A tryptophan flanked by arginines, in a loop of this DUF488 domain-containing protein, marked the site where a 94-residue minibinder was placed. All structures here were modelled, and every effect on binding was computed rather than measured.

Target: MDVVVKRIYDEPAQNDGTRVLVDRVWPRGIRKADAHLDDWNKEVSPSTELRKWYGHDPEKFEEFSSRYRKELESGEGKEGLQKLRDSVKGKRLTLLTASKAVDISQATVLKTILSD

Starting binder: MNEDDLSEEEKHDLIDRIAKDNGFEEELKRISDYDDEVYLYLDVAEKLKKKIESGEELASESLSDDELAAGLKILFDELNIDVPDEEIERHVRQ

A model of the two together, with the target as the first chain:
């Protein structure tokens, strides 16, 4: 399975495969009809407390990744991660996020997890 | 008002109006390096939660009671903040 991350504001491509939004809150400026999503998986998003602590600080990314992986081991996060694994129907899963700093977003952590 | 019938744009509008009515417009303007709307709303939501839990009245000059209740439920649900719908309804409608 090939996993890639794109911003939801990037133009959809035919070879995106299964397209899943992994943000908790719907992105401003995008109509659902125009998003071309296969799913909106809010269950995998980091907890509110983890997001507040992280604050998009690049120096915290490695610890954020570790704590986020731990959140995904139980409860709603574990169920969401399983749903994400089960959603893929072809060769590619494209994880979508509104995050400007894609490389330190939760979507990039999910890509790494799904590539393990 | 049925929250499930609102477009995402309408949901954002309700949340923005609640924040403005309650004096939290500056909190909405704090832009991080993220475009993720969660970070935009967190400060507003925590302040609104504290008002509800303390029994403070919420301002609603631009909103009906139905709109205020709907917007609060949407905000707390989207951010996974534990304020029961019944508590919101009781606080808004007294």
């Amino acid at each position: 399975m090939d996993v890639v991350v794109k911003r939801i504001y990037d133009e959809p491509a035919q070879n995106d495969g299964t397209r899943v939004l992994v943000d908790r809150v719907w992105p401003r400026g995008i109509r659902k009809a125009d998003a071309h999503l296969d799913d909106w998986n809010k269950e995998v998003s980091p907890s509110t407390e983890l997001r507040k602590w992280y604050g998009h600080d690049p120096e915290k990314f490695e610890e954020f990744s570790s704590r986020y992986r731990k959140e995904l081991e139980s409860g709603e996060g574990k169920e969401g991660l399983q749903k994400l694994r089960d959603s893929v129907k072809g060769k590619r899963l494209t994880l979508l996020t509104a995050s400007k700093a894609v490389d330190i977003s939760q979507a990039t952590v999910l890509k790494t997890i799904l590539s393990d | 008002m049925n929250e499930d019938d609102l477009s995402e744009e309408e949901k954002h509008d309700l949340i923005d109006r609640i924040a403005k009515d309650n004096g939290f417009e500056e909190e909405l303007k704090r832009i991080s390096d993220y475009d993720d709307e969660v970070y935009l709303y967190l400060d507003v939501a925590e302040k609104l939660k504290k008002k509800i839990e303390s029994g403070e009245e919420l301002a609603s000059e631009s909103l009906s009671d139905d709109e205020l209740a709907a917007g609060l439920k949407i905000l707390f649900d989207e951010l996974n903040i534990d304020v029961p719908d019944e508590e919101i309804e009781r606080h808004v409608r007294q």

The binder's first helix lay against the target's W26 and R28, its third ran past V25, R51 and K52, and its fourth reached R24 and T48.

The first mutant combined E8G, H12R and E46N. The binder's E8 had rested on the target's W26 and W40 and paired with K32, H12 had hydrogen-bonded to the W26 backbone, and E46 had paired with K52. The predicted hold on the target was far weaker, and no reliable pose emerged. Removing acids and adding an arginine probably suited this basic surface poorly, though no single change could be blamed.

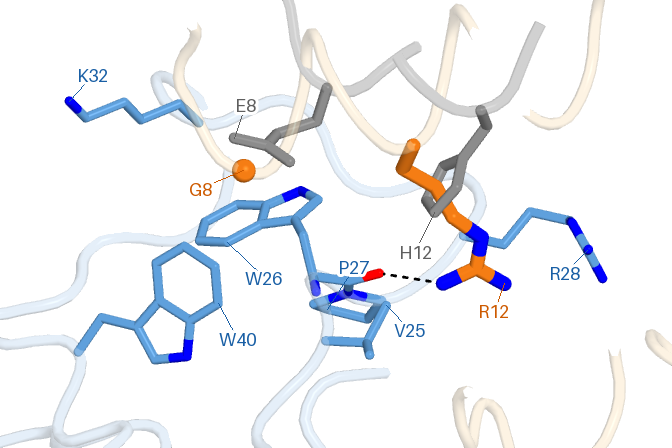
H12R and E8G near target W26, R28, K32 and W40, with old side chains gray, new ones orange and target residues blue. These views use one predicted model apiece and draw its polar contacts as dashes; the description keeps to bonds found in a majority of the models.

D33E lengthened a loop residue that only grazed the target's K100 and A101. Bearing it, the binder was predicted to bind about as strongly as before. The glutamate found no lasting partner, suggesting that the position contributed little.

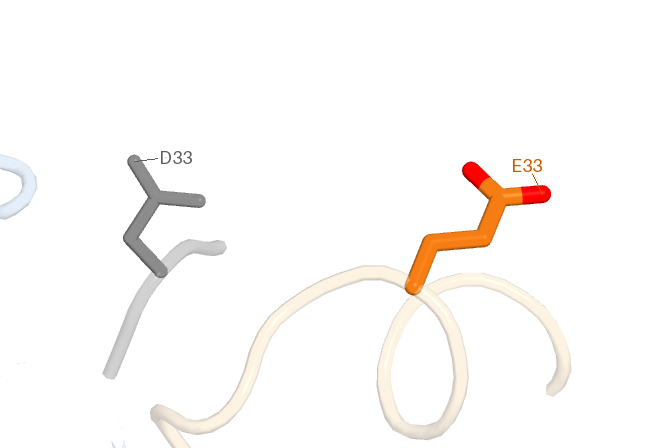
D33E, with the old binder laid onto the new pose and no target residue close enough to draw.

E78D shortened a fourth-helix residue whose backbone hydrogen-bonded to the target's R24. The modelled interface became neither stronger nor weaker. The bond survived, as one might expect of a main-chain contact.

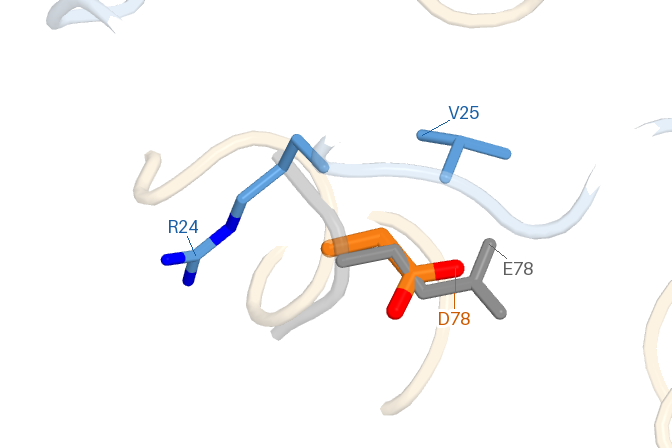
E78D beside target R24 and V25.

Next came H12Y, E37D and N80D. H12 had touched the target's W26 and R28, E37 had lain against V25 and formed a salt bridge with R28, and N80 had skimmed R24 and T48. Versus the starting design, this mutant was predicted to bind worse. Its placement was too uncertain to show which change mattered.

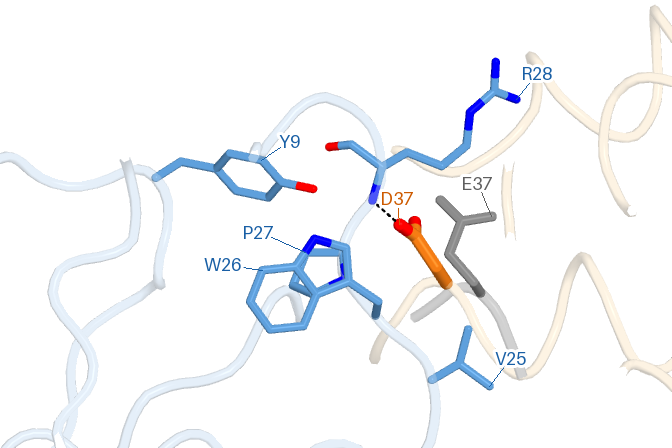
E37D near target V25, W26 and R28.

D16E, L42E and N80Q altered the binder's acid paired with target R28, a leucine resting on T48 and K52, and the peripheral asparagine. Predicted engagement waned sharply, leaving no dependable pose. Putting a charge in the leucine's packing site may have been costly, but that change was not tested alone.

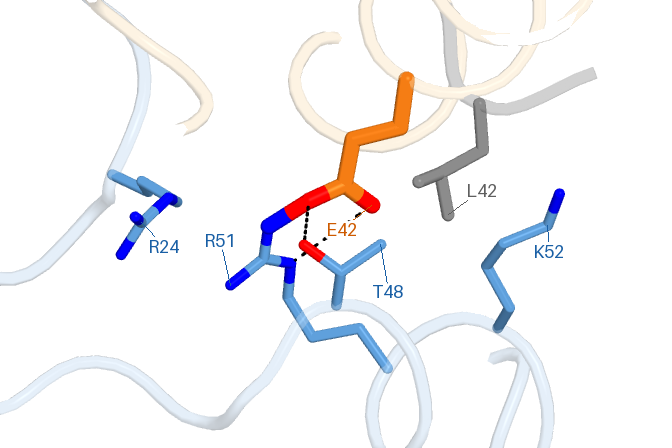
L42E among target R24, T48, R51 and K52.

E78M returned to the glutamate whose backbone met the target's R24. The predicted hold was stronger, and this became the best design so far. Methionine kept the backbone bond and reached V25, plausibly adding a nonpolar contact that neither acid had supplied. Elsewhere, the binder's D35 gained contacts with H56 and K100, while E37 left V25.

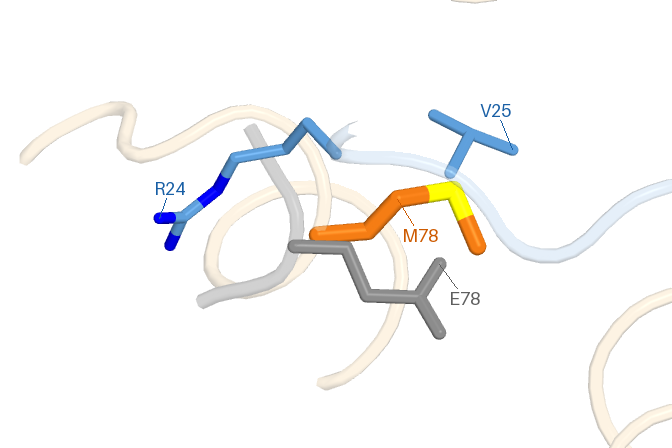
E78M beside target R24 and V25.

E37I replaced the glutamate that still leaned on the target's R28 and paired with its charge. With it, the binder was expected to bind more strongly, and the change was kept. Isoleucine gave up the salt bridge but stayed against R28. An arginine has a hydrocarbon stem, and covering it was apparently worth more here than another acid, with the binder's D16 already available as a partner.

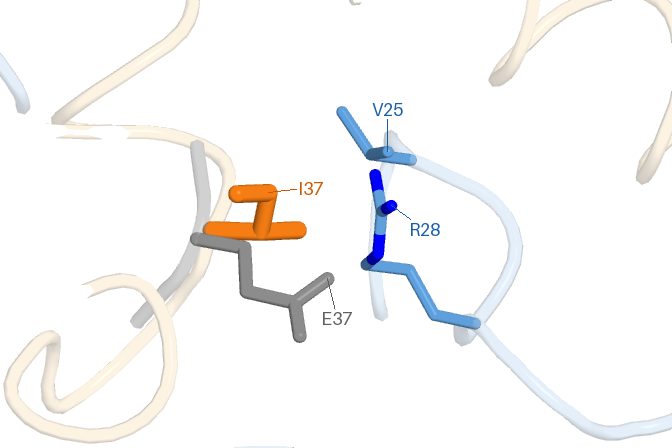
E37I beside target V25 and R28.

Y39D exchanged a tyrosine that lay across the target's R51, G55 and H56. The modelled interface became stronger, and the aspartate was carried forward. It formed a salt bridge with R51, while the binder's Y34 and D35 made new hydrogen bonds to K100. Both the charge pairing and a closer fit of that loop may have helped.

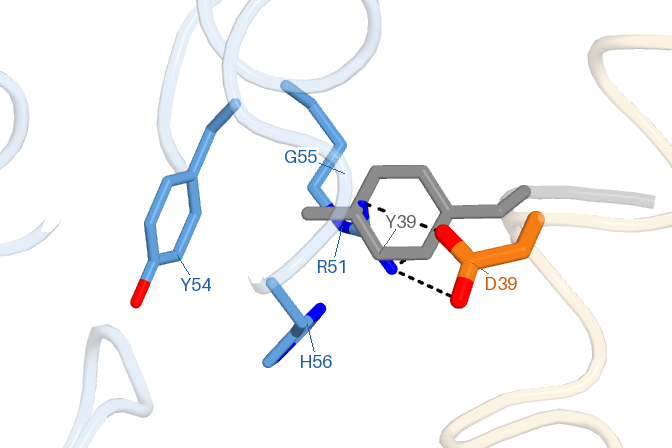
Y39D near target R51, G55 and H56.

H12D, V38E and L79N came together. H12 had contacted the target's W26 and R28, V38 had sat against V25 and R51, and the L79 backbone had bonded to T48. Versus the best design so far, the mutant was predicted to bind far worse. E38 paired with R51 and N79 kept the backbone bond, but E38 no longer touched V25, D12 lost W26, and some binder loop contacts with R28 and K100 disappeared. The new salt bridge evidently could not offset the combined losses.

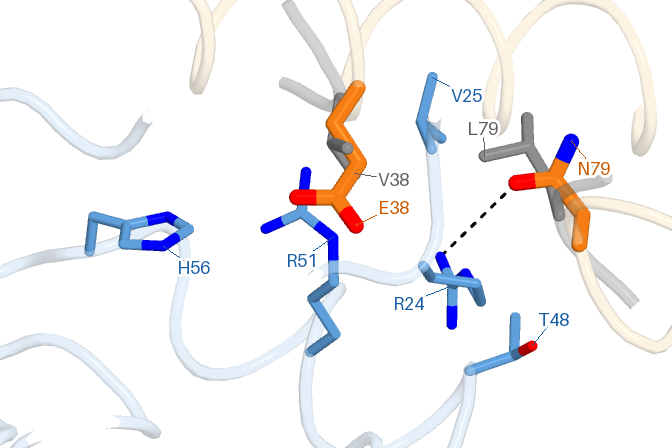
V38E and L79N near target V25, T48 and R51.

R17K changed a first-helix residue with no persistent target contact. Predicted engagement was essentially unchanged, and the lysine likewise stayed out of the interface.

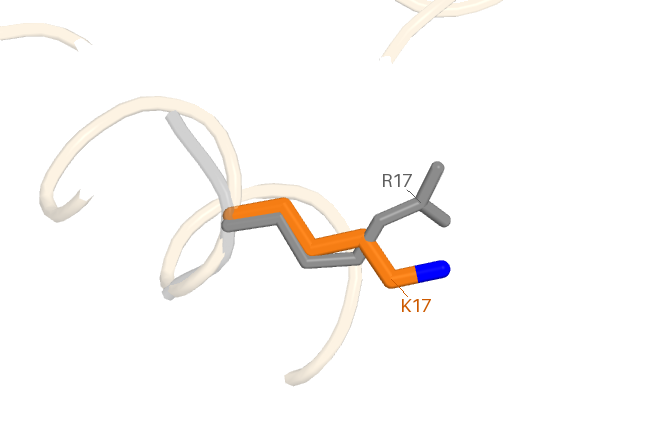
R17K, with no target residue close enough to draw.

E46R reversed the charge of the binder's salt-bridge partner for target K52. The predicted hold was weaker. The arginine now stood near that lysine, so attraction had presumably turned into repulsion.

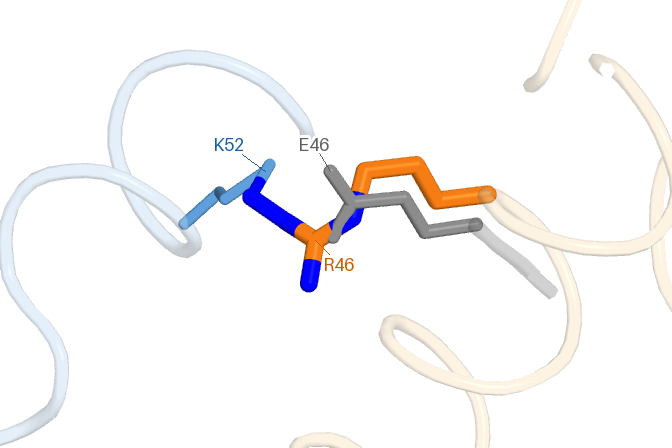
E46R beside target K52.

L79K replaced the leucine whose backbone bonded to the target's T48. Bearing the lysine, the binder was predicted to bind less strongly. The bond remained, but the binder's I31 left R28, S32 and Y34 lost their bonds to K100, and Y34 moved toward D23 and V25. A positive charge near R24 may have been unwelcome, although the contacts did not establish that.

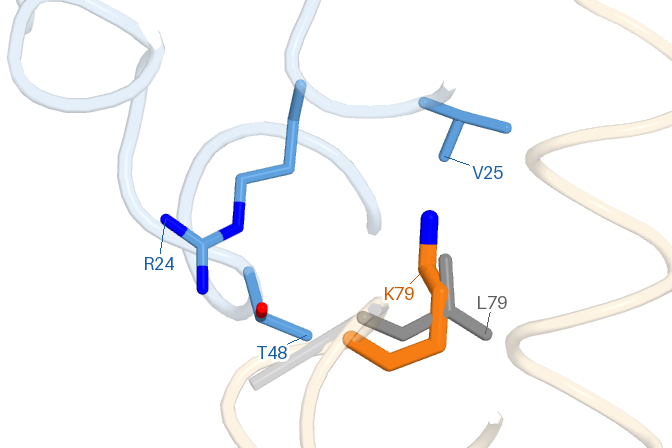
L79K near target R24, V25 and T48.

D36L, I37W and Y41R removed an acid lying near the target's D23, the isoleucine on R28, and a tyrosine hydrogen-bonded to R28. The modelled interface was about as strong as before, and none was kept. W37 covered both V25 and R28, whereas L36 and R41 had no stable partners. Gains and losses may have cancelled. The loop shifted just as it had with L79K, so that shift alone probably did not explain the lysine's cost.

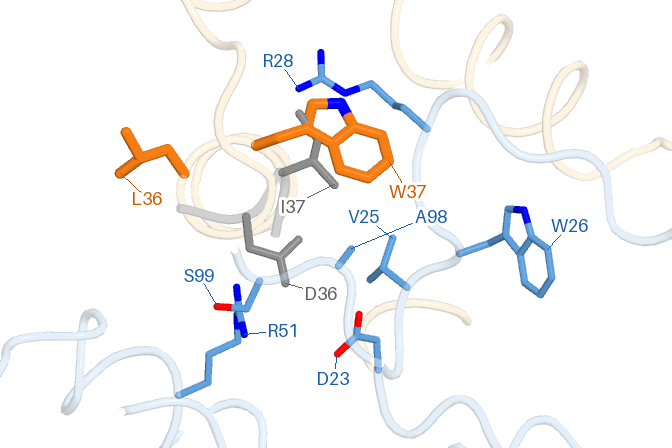
I37W and D36L near target D23, V25, R28 and R51.

Y41P, L42F and M78S changed the binder residues touching, respectively, target R28, R51 and K52, and V25. This mutant was predicted to bind far worse than the best design so far, and could not be placed with confidence. Proline may have disrupted the third helix, and serine was probably too short to reach V25, but the effects were inseparable.

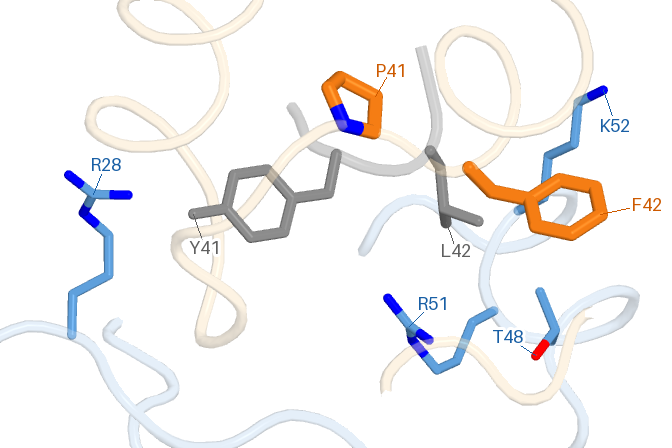
L42F and Y41P near target R28, T48, R51 and K52.

V38K, made alone, replaced the valine nestled against the target's V25 and R51. Predicted engagement fell steeply. Lysine still touched both but brought its charge close to R51, and some binder loop contacts with R28 and K100 were lost. Repulsion was a likely contributor. Given the earlier mutant containing V38E, this spot may disfavor long, charged side chains of either sign.

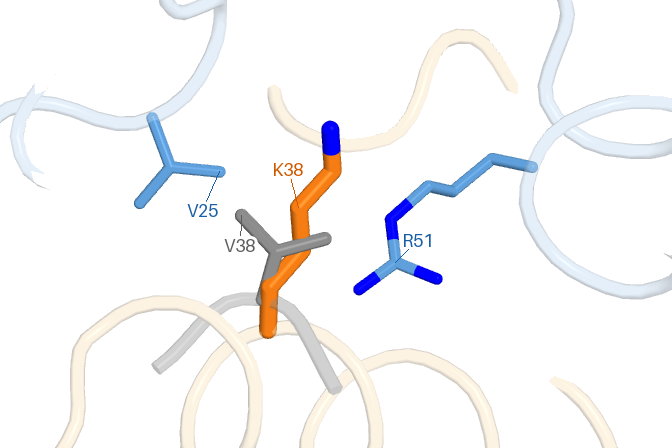
V38K beside target V25 and R51.

L42I, S60A and I74V were made together. L42 had lain on the target's R51 and K52, while S60 and I74 had no regular contact with it. The predicted hold was stronger, and all three were carried forward. I42 now touched T48 as well, and the binder's E46 settled against K52. A better fit of the branched side chain was plausible, but A60 and V74, still away from the target, could have helped through the binder's fold.

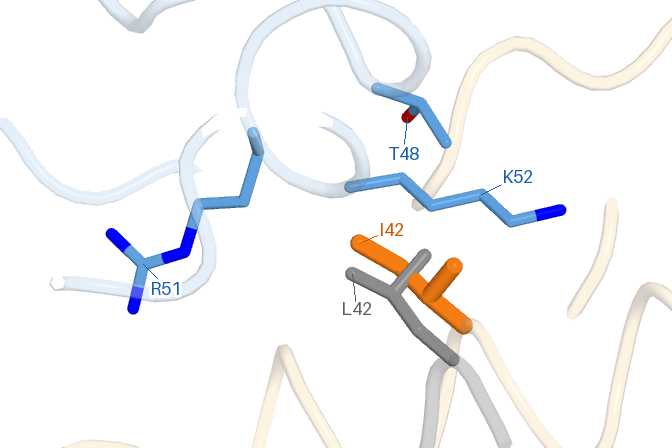
L42I among target T48, R51 and K52.

L79F put an aromatic ring on the residue whose backbone met target T48. With it, the binder was expected to bind less strongly. Phenylalanine kept the bond and added packing against R24, V25 and T48, while the binder's H12 slipped off R28. The contacts did not readily explain the decline. Since lysine also fared worse, leucine may simply have fitted this corner of the binder best.

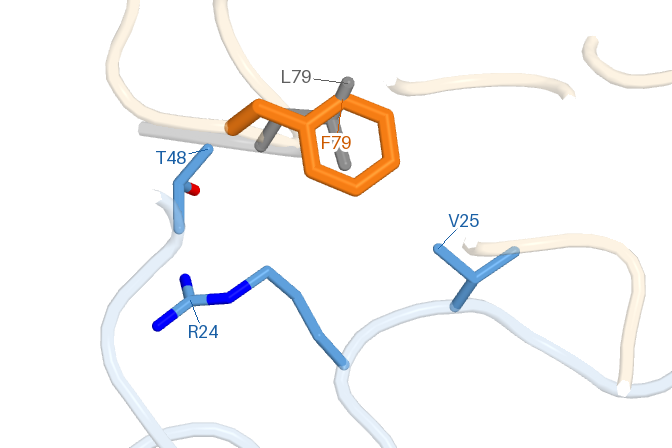
L79F near target R24, V25 and T48.

E57P changed a binder loop residue outside the interface. The modelled interface became neither stronger nor weaker. Proline made no lasting contact either, and the loop seemed to tolerate it.

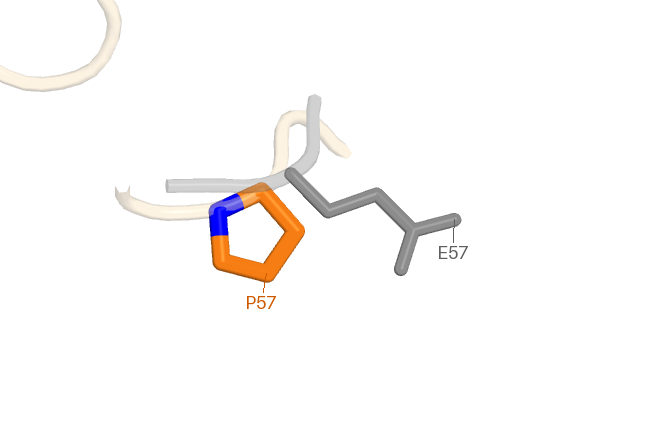
E57P, with no target residue close enough to draw.

P84S replaced a loop proline that also had no settled contact with the target. Versus the best design so far, it was predicted to bind about equally well, and the serine remained uninvolved.

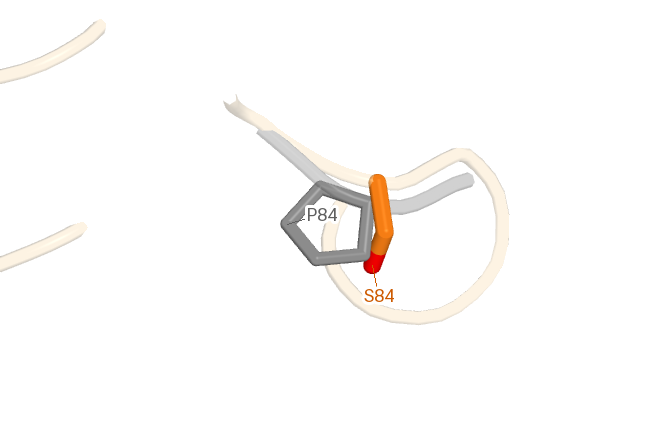
P84S, with no target residue close enough to draw.

The best design overall carried E37I, Y39D, L42I, S60A, I74V and E78M. It had a confidently modelled interface and was predicted to bind far better than the starting design.

Final binder: MNEDDLSEEEKHDLIDRIAKDNGFEEELKRISDYDDIVDLYIDVAEKLKKKIESGEELAAESLSDDELAAGLKVLFDMLNIDVPDEEIERHVRQ

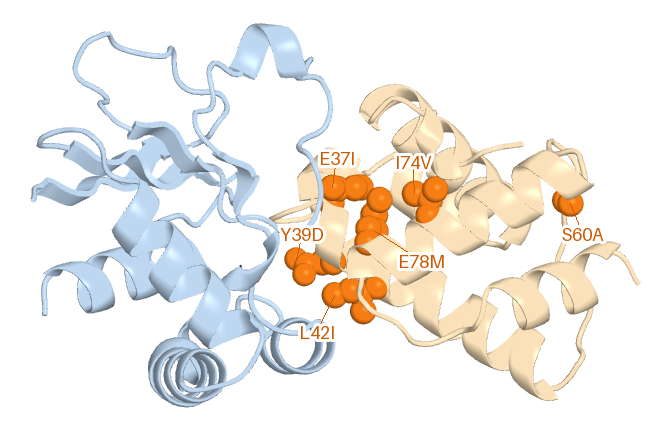
The final complex, with the target pale blue, the binder pale orange and side chains that differ from the start as orange spheres.

The predictions favored a binder that met this basic surface with nonpolar packing and well-placed acids. The packing came from a small hydrophobic residue at binder position 38 against target V25 and R51, methionine at 78 on V25, isoleucine at 37 on R28, and an aliphatic residue at 42 against T48, R51 and K52. Leucine was preferred at 79, whose backbone bonded to T48. Acids were favored at 39, facing R51, and at 46, facing K52.

The binder's E8, H12, D16 and Y41 held the target's W26, R28, K32 and W40 region, and its loop around D35 met H56 and S99 to A101, though none of these binder residues was changed alone. The predictions argued against positive charge at 38, 46 or 79, an aromatic ring at 79, and probably proline in the third helix. They also cautioned against choosing a side chain merely because it added a salt bridge or touched more of the target.